# Antibody recognition of a VapC family toxin

The target was a type II toxin-antitoxin system VapC family toxin from a Candidatus Pacearchaeota archaeon.

Target sequence: MEKVVRKICLDTDVLINMARDDSRTKEAIEAFDADFYTTTVNVFELWQGHRNGEETMELLEPLIKVGFDEKSAFTAGDIQRNLFNKGDVLDFRDLFIGAVCIRHDLELLTFNLKHFGRLKRFGLKLVRT

Starting antibody Fv, with heavy (H:) and light (L:) chains each numbered sequentially: VH: EVQLQQSGAELVKPGASVKLSCTASGFTITDHYIHWVKQRPEQGLEWIGRIYPENGSTKYDPKFQGKATITADTSSNSAYLQLSSLTSEDTAVYYCSRSLGANALGYWGQGTLVTVSA VL: DIQMTQSPSSLSASLGGKVTITCKASQDVLIWVAWYQHKPGKGPRLLIHYAKRLQPGIPSRFSGSGSGRDYSFSISNLEPEDIATYYCLQARGLPTFGGGTKLEIK

The two are predicted to dock like this:
């Protein structure tokens, strides 16, 4: 029997809580039977704000990194055009992370459900807690 | 098919240097970490270091600082391990490996035996 | 930097039986642990990563578990082809292997 492997992308706020040894976050990750990802946009966010490069690299090295590629850019552009036409706008960082996740069929684990919930109608899957 | 083909066995004298090769097929090494691992006779596996060939960035286990030098040549799709100032403790099988994008060493070469003998 | 203490160093077990190997990390490595099979004359083979994720093509009689500092690897329904040395690897920091477990089947 072939088992479908879940692909879970860890958002920046989740990664920060992991670095702080937040027990709820660590228990959640331990409970999933999945491959774990993050995006190069998340890498950028962590790297620009780090105070200890070695600790930041240790946090990132176990994760599969997925880049913001050309197809992700088209996906992001289509979503933002739709949002503009409806008088709505999403922050570029959240938009780009969401687009990468949609393009690569990743479930996003985030504490920022308000912002990312707006992307569900475009195919974004959010990890349910 | 992803493969890592390693150079043949080496017999070298103490104090010499040796350079081992690892040539990839089925993928380009540019965007993948290439790792080197040592196994002495009747001993376990020891991680030596890794290279990211796109930018040449390397990282080593402290035990191999000054002993091992890892390089890559993207034009030949190959990575190299150079061992200097050889002693009997360097007699081992050396493996190259490609990560699976999550720091797990998923694809492995067949190993190269290095024998250091006077 | 991070040490992996693997136990036992050797095992002898019967065909069809079950064995369990453990690794203890010197600090929390969450689930960033992999398990390898190594046979003489061949490169190591990745069996499990992320502590419990079976690699494609690996039989389900191999399993892994654990979190934090404590990790286990089991083989059930032992077959003659399982004669090998098994290693854990932590990947949170600079990769380090456990000392290995030689499995013999009687």
């Amino acid at each position: 029997m072939e088992k479908v492997v879940r692909k879970i992308c860890l958002d920046t706020d989740v990664l920060i809580n992991m670095a702080r040894d937040d027990s709820r976050t660590k228990e959640a990750i331990e409970a999933f039977d999945a491959d774990f990802y993050t995006t190069t946009v998340n890498v950028f966010e962590l790297w620009q704000g780090h105070r200890n490069g070695e600790e930041t690299m240790e946090l990132l090295e176990p994760l599969i990194k997925v880049g913001f590629d050309e197809k992700s850019a088209f996906t992001a552009g289509d979503i933002q055009r739709n949002l503009f036409n409806k008088g709505d706008v999403l922050d570029f960082r959240d938009l780009f992370i969401g687009a990468v996740c949609i393009r690569h069929d990743l479930e996003l684990l985030t504490f920022n459900l308000k912002h990312f919930g707006r992307l569900k109608r475009f195919g974004l899957k959010l990890v349910r807690t | 098919e992803v493969q890592l083909q390693q150079s043949g066995a080496e017999l070298v004298k103490p104090g010499a240097s040796v350079k081992l090769s690892c040539t990839a097929s089925g993928f380009t090494i540019t965007d993948h970490y290439i790792h080197w691992v040592k196994q002495r006779p009747e001993q376990g596996l020891e991680w030596i270091g890794r290279i990211y060939p796109e930018n040449g960035s390397t990282k080593y286990d402290p035990k191999f600082q000054g002993k091992a030098t890892i390089t890559a040549d993207t034009s030949s799709n190959s990575a190299y391990l150079q061992l200097s100032s050889l002693t009997s403790e360097d007699t081992a099988v050396y493996y190259c490996s490609r990560s699976l994008g999550a720091n797990a060493l998923g694809y492995w070469g067949q190993g190269t035996l290095v024998t250091v003998s006077a | 930097d991070i040490q992996m203490t693997q136990s036992p160093s050797s095992l002898s077990a019967s065909l069809g039986g079950k064995v369990t190997i453990t690794c203890k990390a010197s600090q929390d490595v969450l689930i960033w642990v992999a398990w390898y099979q190594h046979k003489p004359g061949k490169g190591p083979r990745l069996l499990i990563h992320y502590a419990k994720r079976l690699q494609p093509g690996i039989p389900s009689r191999f399993s892994g578990s654990g979190s934090g500092r404590d990790y286990s690897f089991s083989i059930s329904n032992l077959e003659p082809e399982d004669i090998a040395t098994y290693y854990c690897l932590q990947a949170r920091g600079l990769p380090t292997f456990g000392g290995g477990t030689k499995l013999e089947i009687k």

All structures and binding outcomes described here were computed, and none was measured.

## The heavy chain facing target Glu61

The first design made the swap H:Arg50Tyr, replacing an arginine that formed a salt bridge with target Glu61. In predicted binding, it was inferior to the starting baseline. No reliable pose emerged, but losing the charge that complemented Glu61 was a plausible cause.

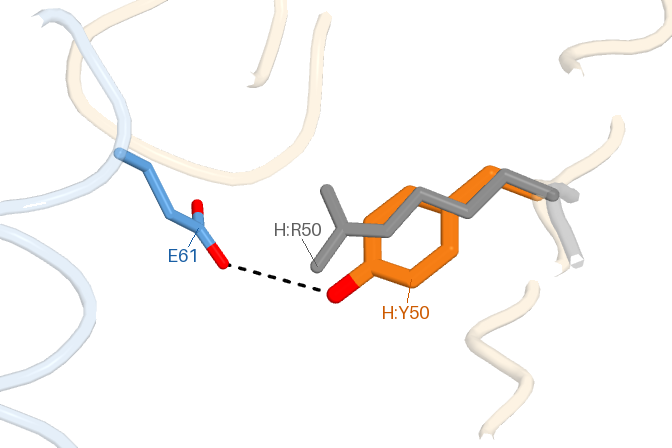
H:Arg50Tyr beside target Glu61, with the old side chain gray, the new one orange and the target blue. The close-ups each come from a single predicted structure, whose polar contacts are dashed; the description keeps to bonds found in a majority of the models.

H:Ala102Pro altered a CDR-H3 residue that grazed target Glu61 and Leu63. For modelled binding, the swap was severely detrimental. The variant could not be placed with confidence; proline may have restricted the loop's backbone unfavorably.

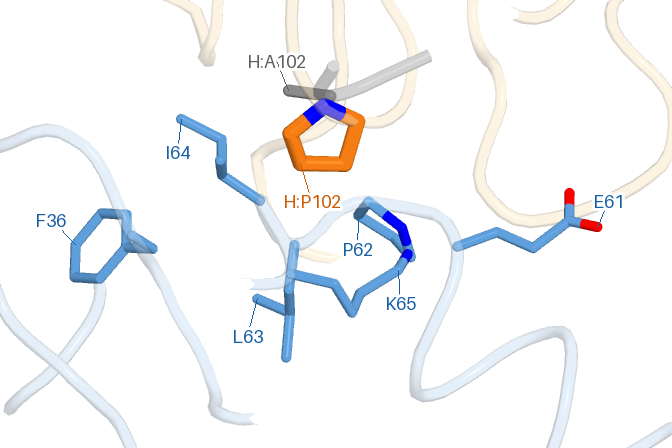
H:Ala102Pro laid onto the earlier pose, near target Glu61, Pro62, Leu63 and Ile64.

H:His32Tyr + H:Tyr33Phe changed two residues without lasting target contacts. This form was predicted to grip less tightly. H:Phe33 settled against target Met57 and Glu61, H:Tyr32 stayed unengaged, and L:Arg92 gained a salt bridge to target Asp21. These added contacts did not explain the decline.

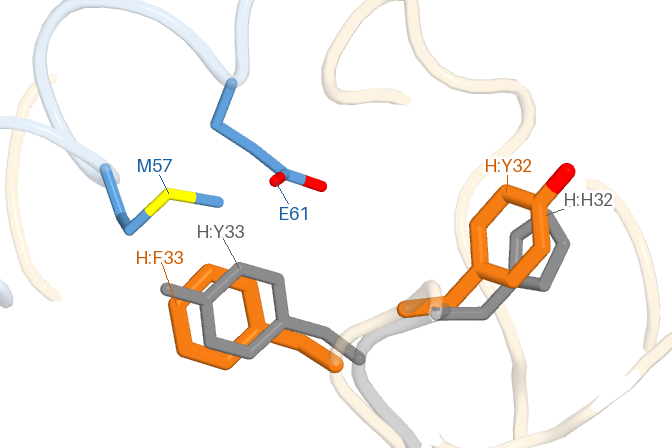
H:His32Tyr + H:Tyr33Phe near target Met57 and Glu61, with the old binder laid onto the new pose.

H:Asn103Gly removed a side chain that only brushed target Glu61. In computed binding, the design was superior, and it became the baseline. The glycine lay lightly against target Glu61 and Pro62, while L:His49 hydrogen-bonded to target Asp35 and L:Arg92 paired with Asp21. A less bulky loop may have let the light chain seat better.

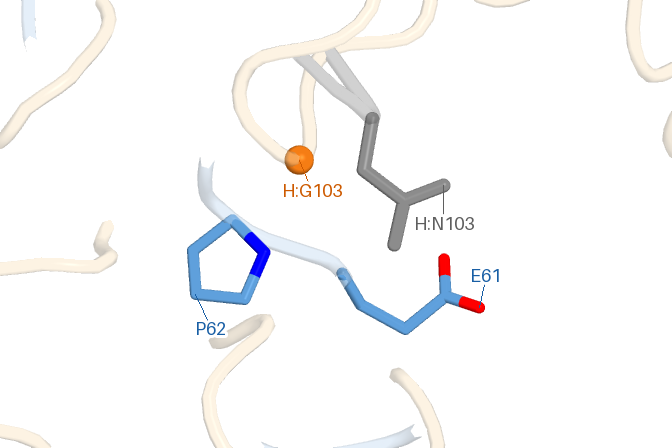
H:Asn103Gly beside target Glu61 and Pro62.

## Where both chains met the target

Next came H:Tyr33Phe + H:Ala102Gly + L:Leu30Ile. On the target, the tyrosine had skimmed Met57 and Glu61, the alanine had rested on Ile64, and the leucine had contacted Met18, Lys26, Ile29 and Glu30. The combination was beneficial to predicted binding and was carried forward.

H:Phe33 now packed against Met57 and Glu61, H:Gly102 made a backbone-to-backbone hydrogen bond with target Pro62, and L:Ile30 kept the leucine's partners except Glu30. H:Tyr52 also reached Met57, although L:His49 and L:Tyr50 lost hydrogen bonds. Closer aromatic packing and backbone approach probably helped, but no single swap could be credited.

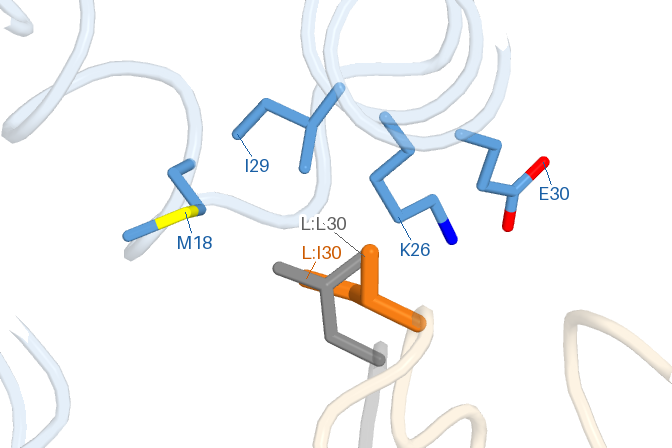
L:Leu30Ile among target Met18, Lys26, Ile29 and Glu30.

L:Pro95Arg replaced a CDR-L3 residue with no persistent target contact. This form was expected to grip more tightly and became the baseline. L:Arg95 formed a salt bridge with target Glu61, H:Ser99 hydrogen-bonded to the same residue, and H:Arg50 shifted from Glu61 to target Glu58. The extra positive charge apparently suited this acidic helix.

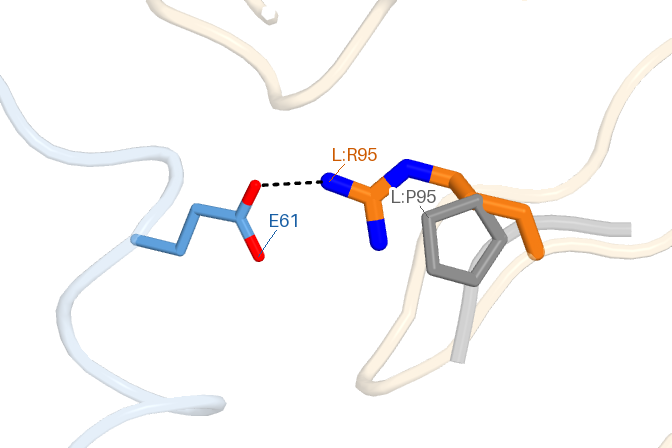
L:Pro95Arg beside target Glu61.

In L:Trp32Leu + L:Arg53Tyr, the outgoing tryptophan had covered target Met18, Phe36 and Pro62. The arginine had touched target Val5, bonded to the Ala34 backbone and formed salt bridges with Asp33 and Asp35. Modelled binding was far inferior to the baseline's. L:Leu32 reached only Pro62, while L:Tyr53 offered packing and hydrogen bonds around Asp33 and Ala34 but no charge. Reduced hydrophobic coverage, lost ion pairs or both could have been responsible.

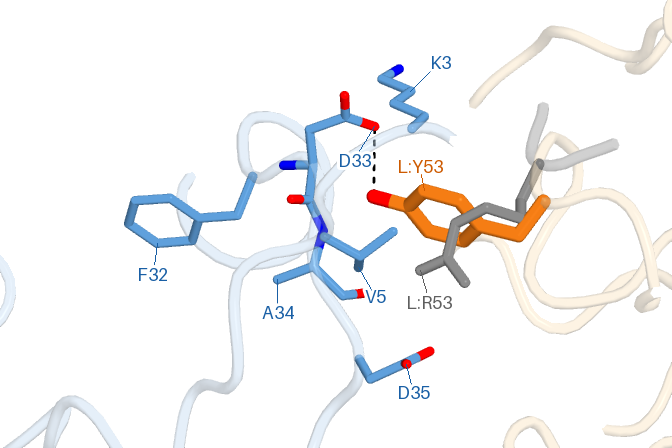
L:Arg53Tyr near target Val5, Asp33, Ala34 and Asp35.

## CDR-H1, CDR-H2 and the Met57 helix of the target

H:Glu54Leu changed a residue that made no regular contact with the target. As far as predicted binding went, it was neutral, and the baseline stood. The leucine was equally unengaged. H:Arg50 returned from target Glu58 to Glu61 as H:His35 and H:Ser99 lost their hydrogen bonds there, perhaps an even exchange.

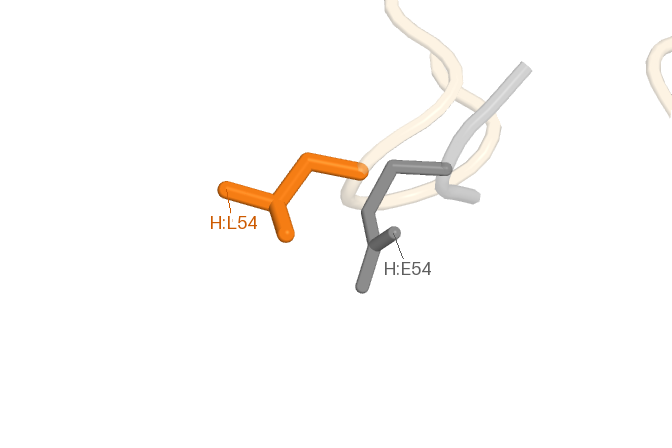
H:Glu54Leu, with no target residue near enough to be drawn.

H:Phe33Leu removed the ring lying against target Met57 and Glu61. The resulting binder was computed to grip far less tightly. Leucine retained only Glu61, and L:Arg53 lost its bond to the target's Ala34 backbone. The ring's reach toward Met57 seemed important.

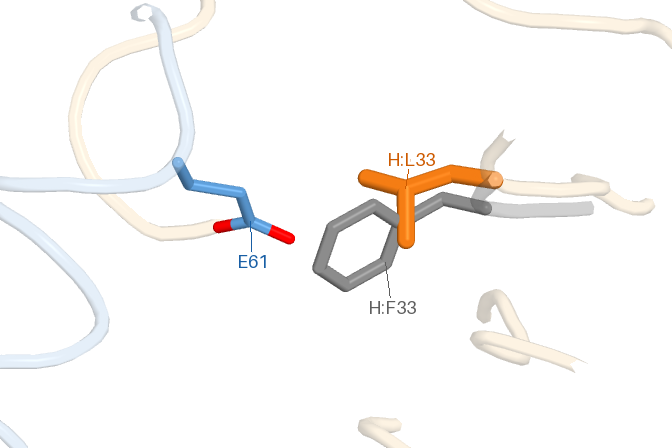
H:Phe33Leu beside target Glu61, with the old binder laid onto the new pose.

H:Thr58Ile + L:Leu94Pro replaced a threonine with no steady partner and a leucine that grazed target Glu58. The design was superior in predicted binding, and both swaps were kept. L:Pro94 packed against Glu58, whereas H:Ile58 merely brushed target Glu54. The proline's closer fit was a possible reason, though neither swap was tested alone.

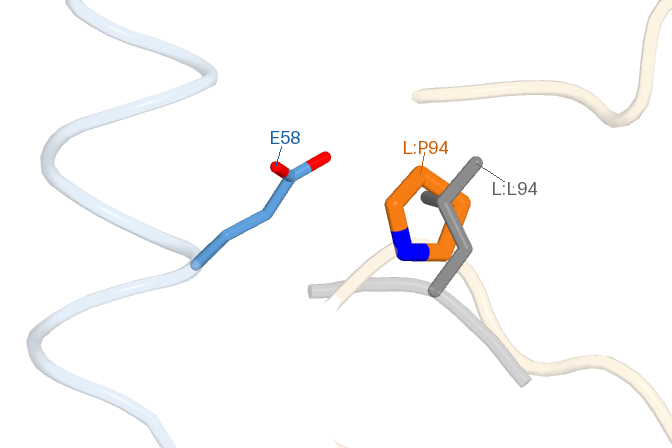
L:Leu94Pro beside target Glu58.

## CDR-L1 and CDR-L2

L:Asp28Asn neutralized an aspartate that lay against target Lys26 in a salt bridge, close to the like charge of target Glu30. The swap made little difference to modelled binding and was not kept. Asparagine still packed against Lys26, and the L:Gly68 backbone bonded to Glu30. Lost attraction and relieved repulsion may have cancelled.

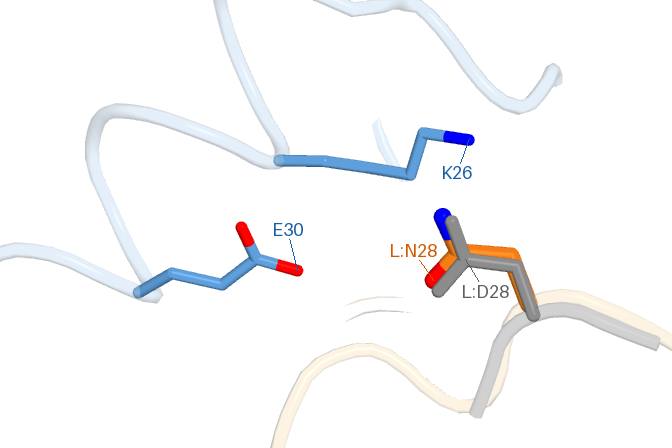
L:Asp28Asn near target Lys26 and Glu30.

L:Asp28Pro removed the same partner of Lys26. This form was predicted to grip about as tightly, so the aspartate stayed. Proline hardly reached Lys26, and the bond from L:Gly68 to Glu30 appeared again, suggesting a similar trade.

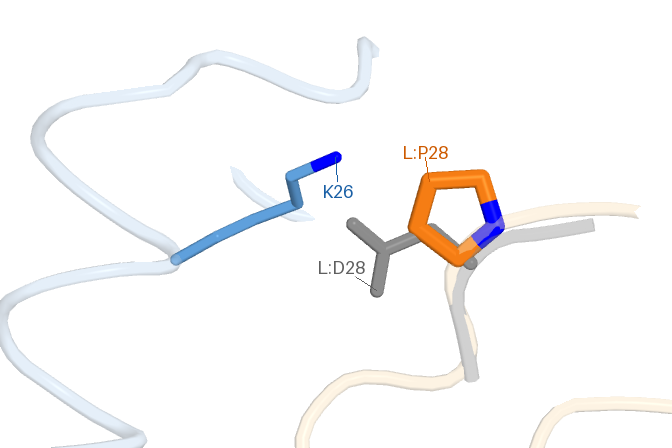
L:Asp28Pro beside target Lys26.

L:Trp32Asp + L:Tyr50Phe changed two aromatics resting on target Phe36, the tryptophan also spanning Met18 and Pro62. In computed binding, the design was far inferior to the baseline. It gave no trustworthy pose. Putting a carboxylate against a hydrophobic patch seemed the likelier fault, although the missing tyrosine hydroxyl could have contributed.

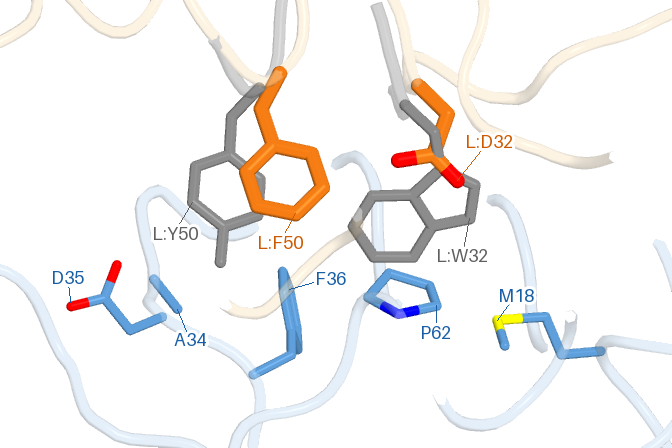
L:Trp32Asp + L:Tyr50Phe laid onto the earlier pose, near target Met18, Phe36 and Pro62.

## CDR-H1 and CDR-H3

H:Phe33Tyr + H:Gly102Ala + H:Gly103Thr altered the ring on target Met57 and Glu61, the glycine bonded to the target's Pro62 backbone, and its neighbor, which skimmed Pro62. The set was strongly detrimental to predicted binding. H:Tyr33 kept its packing and bonded to the Met57 backbone, and H:Thr103 pressed against Pro62. However, H:Ala102 lacked the backbone bond, and H:Ser99 released Glu61. Added bulk may have displaced CDR-H3, though the swaps' effects could not be separated.

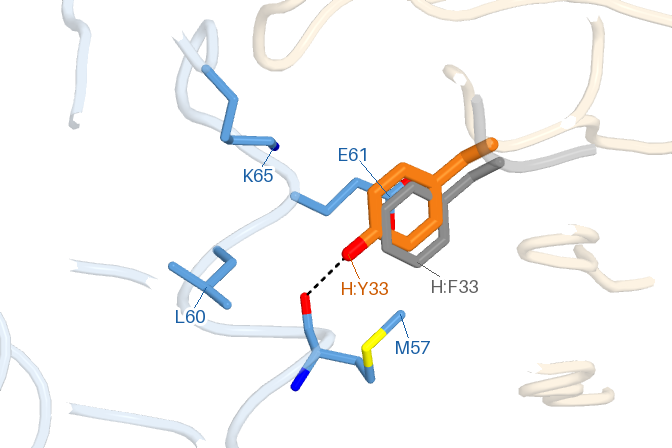
H:Phe33Tyr near target Met57, Leu60, Glu61 and Lys65.

H:Phe33Leu was then tried on the current baseline, where the ring still met Met57 and Glu61. The modelled grip was again much weaker. Leucine missed Met57, H:His35 and H:Ser99 lost their bonds to Glu61, and L:Arg92 lost its bond to the target's Met18 backbone. The ring perhaps steadied other contacts besides making its own.

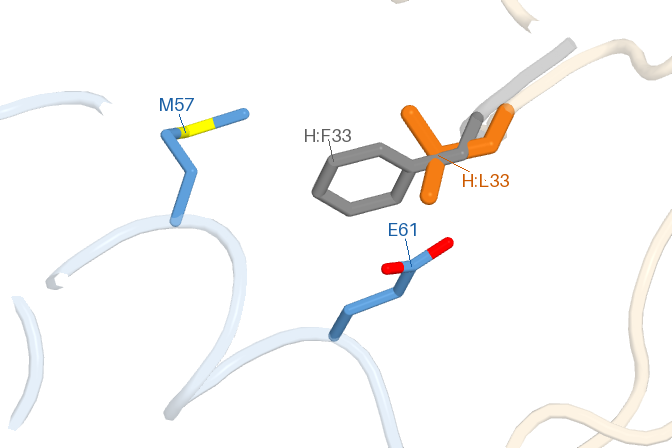
H:Phe33Leu near target Met57 and Glu61.

## The light chain around target Met18

L:Ile30Met exchanged a residue nestled against target Met18, Lys26 and Ile29. Predicted binding was on par with the baseline, which was retained. Methionine met the same partners, suggesting that the site accepted nonpolar side chains of different shapes.

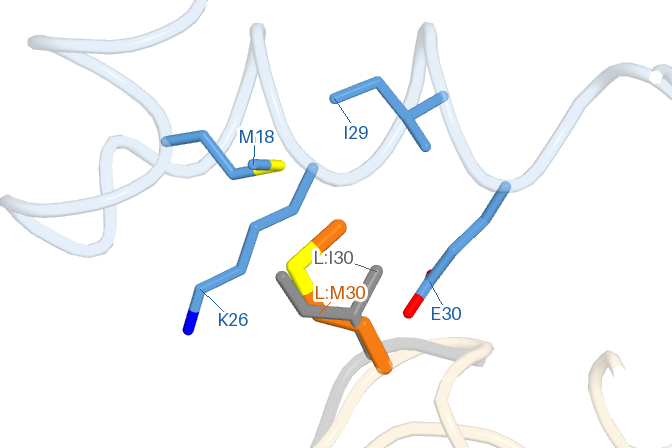
L:Ile30Met among target Met18, Lys26, Ile29 and Glu30.

L:Arg92Ala + L:Arg95Ile replaced two arginines: the first had engaged target Asp21 and the Met18 backbone, the second target Glu61. The pair was detrimental to computed binding. L:Ala92 only grazed target Glu58, and L:Ile95 found no stable partner. H:Arg50 paired with Glu61, but H:Ser99 let go of it and L:Trp32 left Met18. Losing the CDR-L3 salt bridges probably outweighed the compensation.

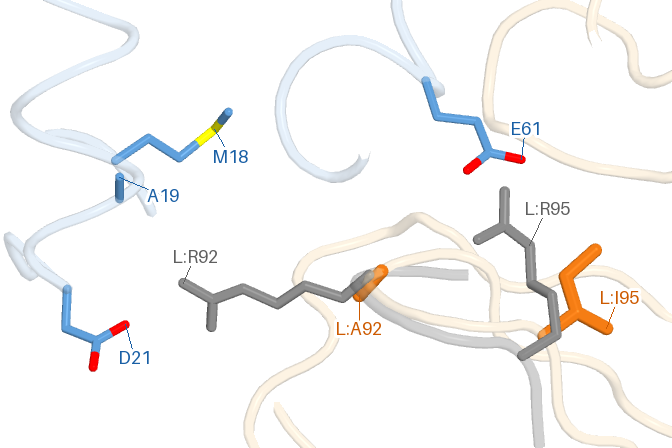
L:Arg92Ala + L:Arg95Ile near target Met18, Ala19, Asp21 and Glu61.

## The interface as a whole

The best design carried H:Tyr33Phe + H:Thr58Ile + H:Ala102Gly + H:Asn103Gly + L:Leu30Ile + L:Leu94Pro + L:Pro95Arg. It was predicted to bind far better than the start, with a confidently modelled interface.

Final sequence: VH: EVQLQQSGAELVKPGASVKLSCTASGFTITDHFIHWVKQRPEQGLEWIGRIYPENGSIKYDPKFQGKATITADTSSNSAYLQLSSLTSEDTAVYYCSRSLGGGALGYWGQGTLVTVSA VL: DIQMTQSPSSLSASLGGKVTITCKASQDVIIWVAWYQHKPGKGPRLLIHYAKRLQPGIPSRFSGSGSGRDYSFSISNLEPEDIATYYCLQARGPRTFGGGTKLEIK

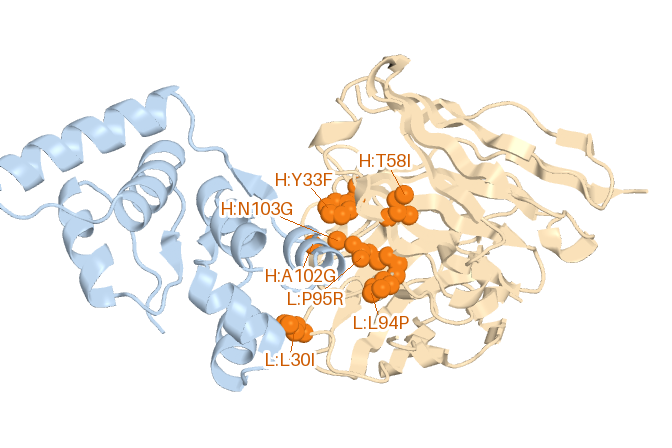
The final complex, with the target pale blue, the binder pale orange and side chains differing from the start as orange spheres.

The predictions favored arginines facing the target's acids: L:Arg95 at Glu61, L:Arg92 at Asp21, and L:Arg53 at Asp33 and Asp35. They also favored aromatic cover for its nonpolar surfaces, with H:Phe33 on Met57 and L:Trp32 across Met18, Phe36 and Pro62. Glycines at H:102 and H:103 suited the close approach to target Pro62. Of these preferences, single swaps supported L:Arg95, H:Phe33 and H:Gly103; the rest came from combined changes.

Positions L:28 and H:54 tolerated the swaps tried, and L:30 accepted isoleucine or methionine. The predictions argued against shrinking the central aromatics, removing interface arginines (including H:Arg50 in the starting design), and stiffening or enlarging CDR-H3, even where a replacement brought new hydrogen bonds.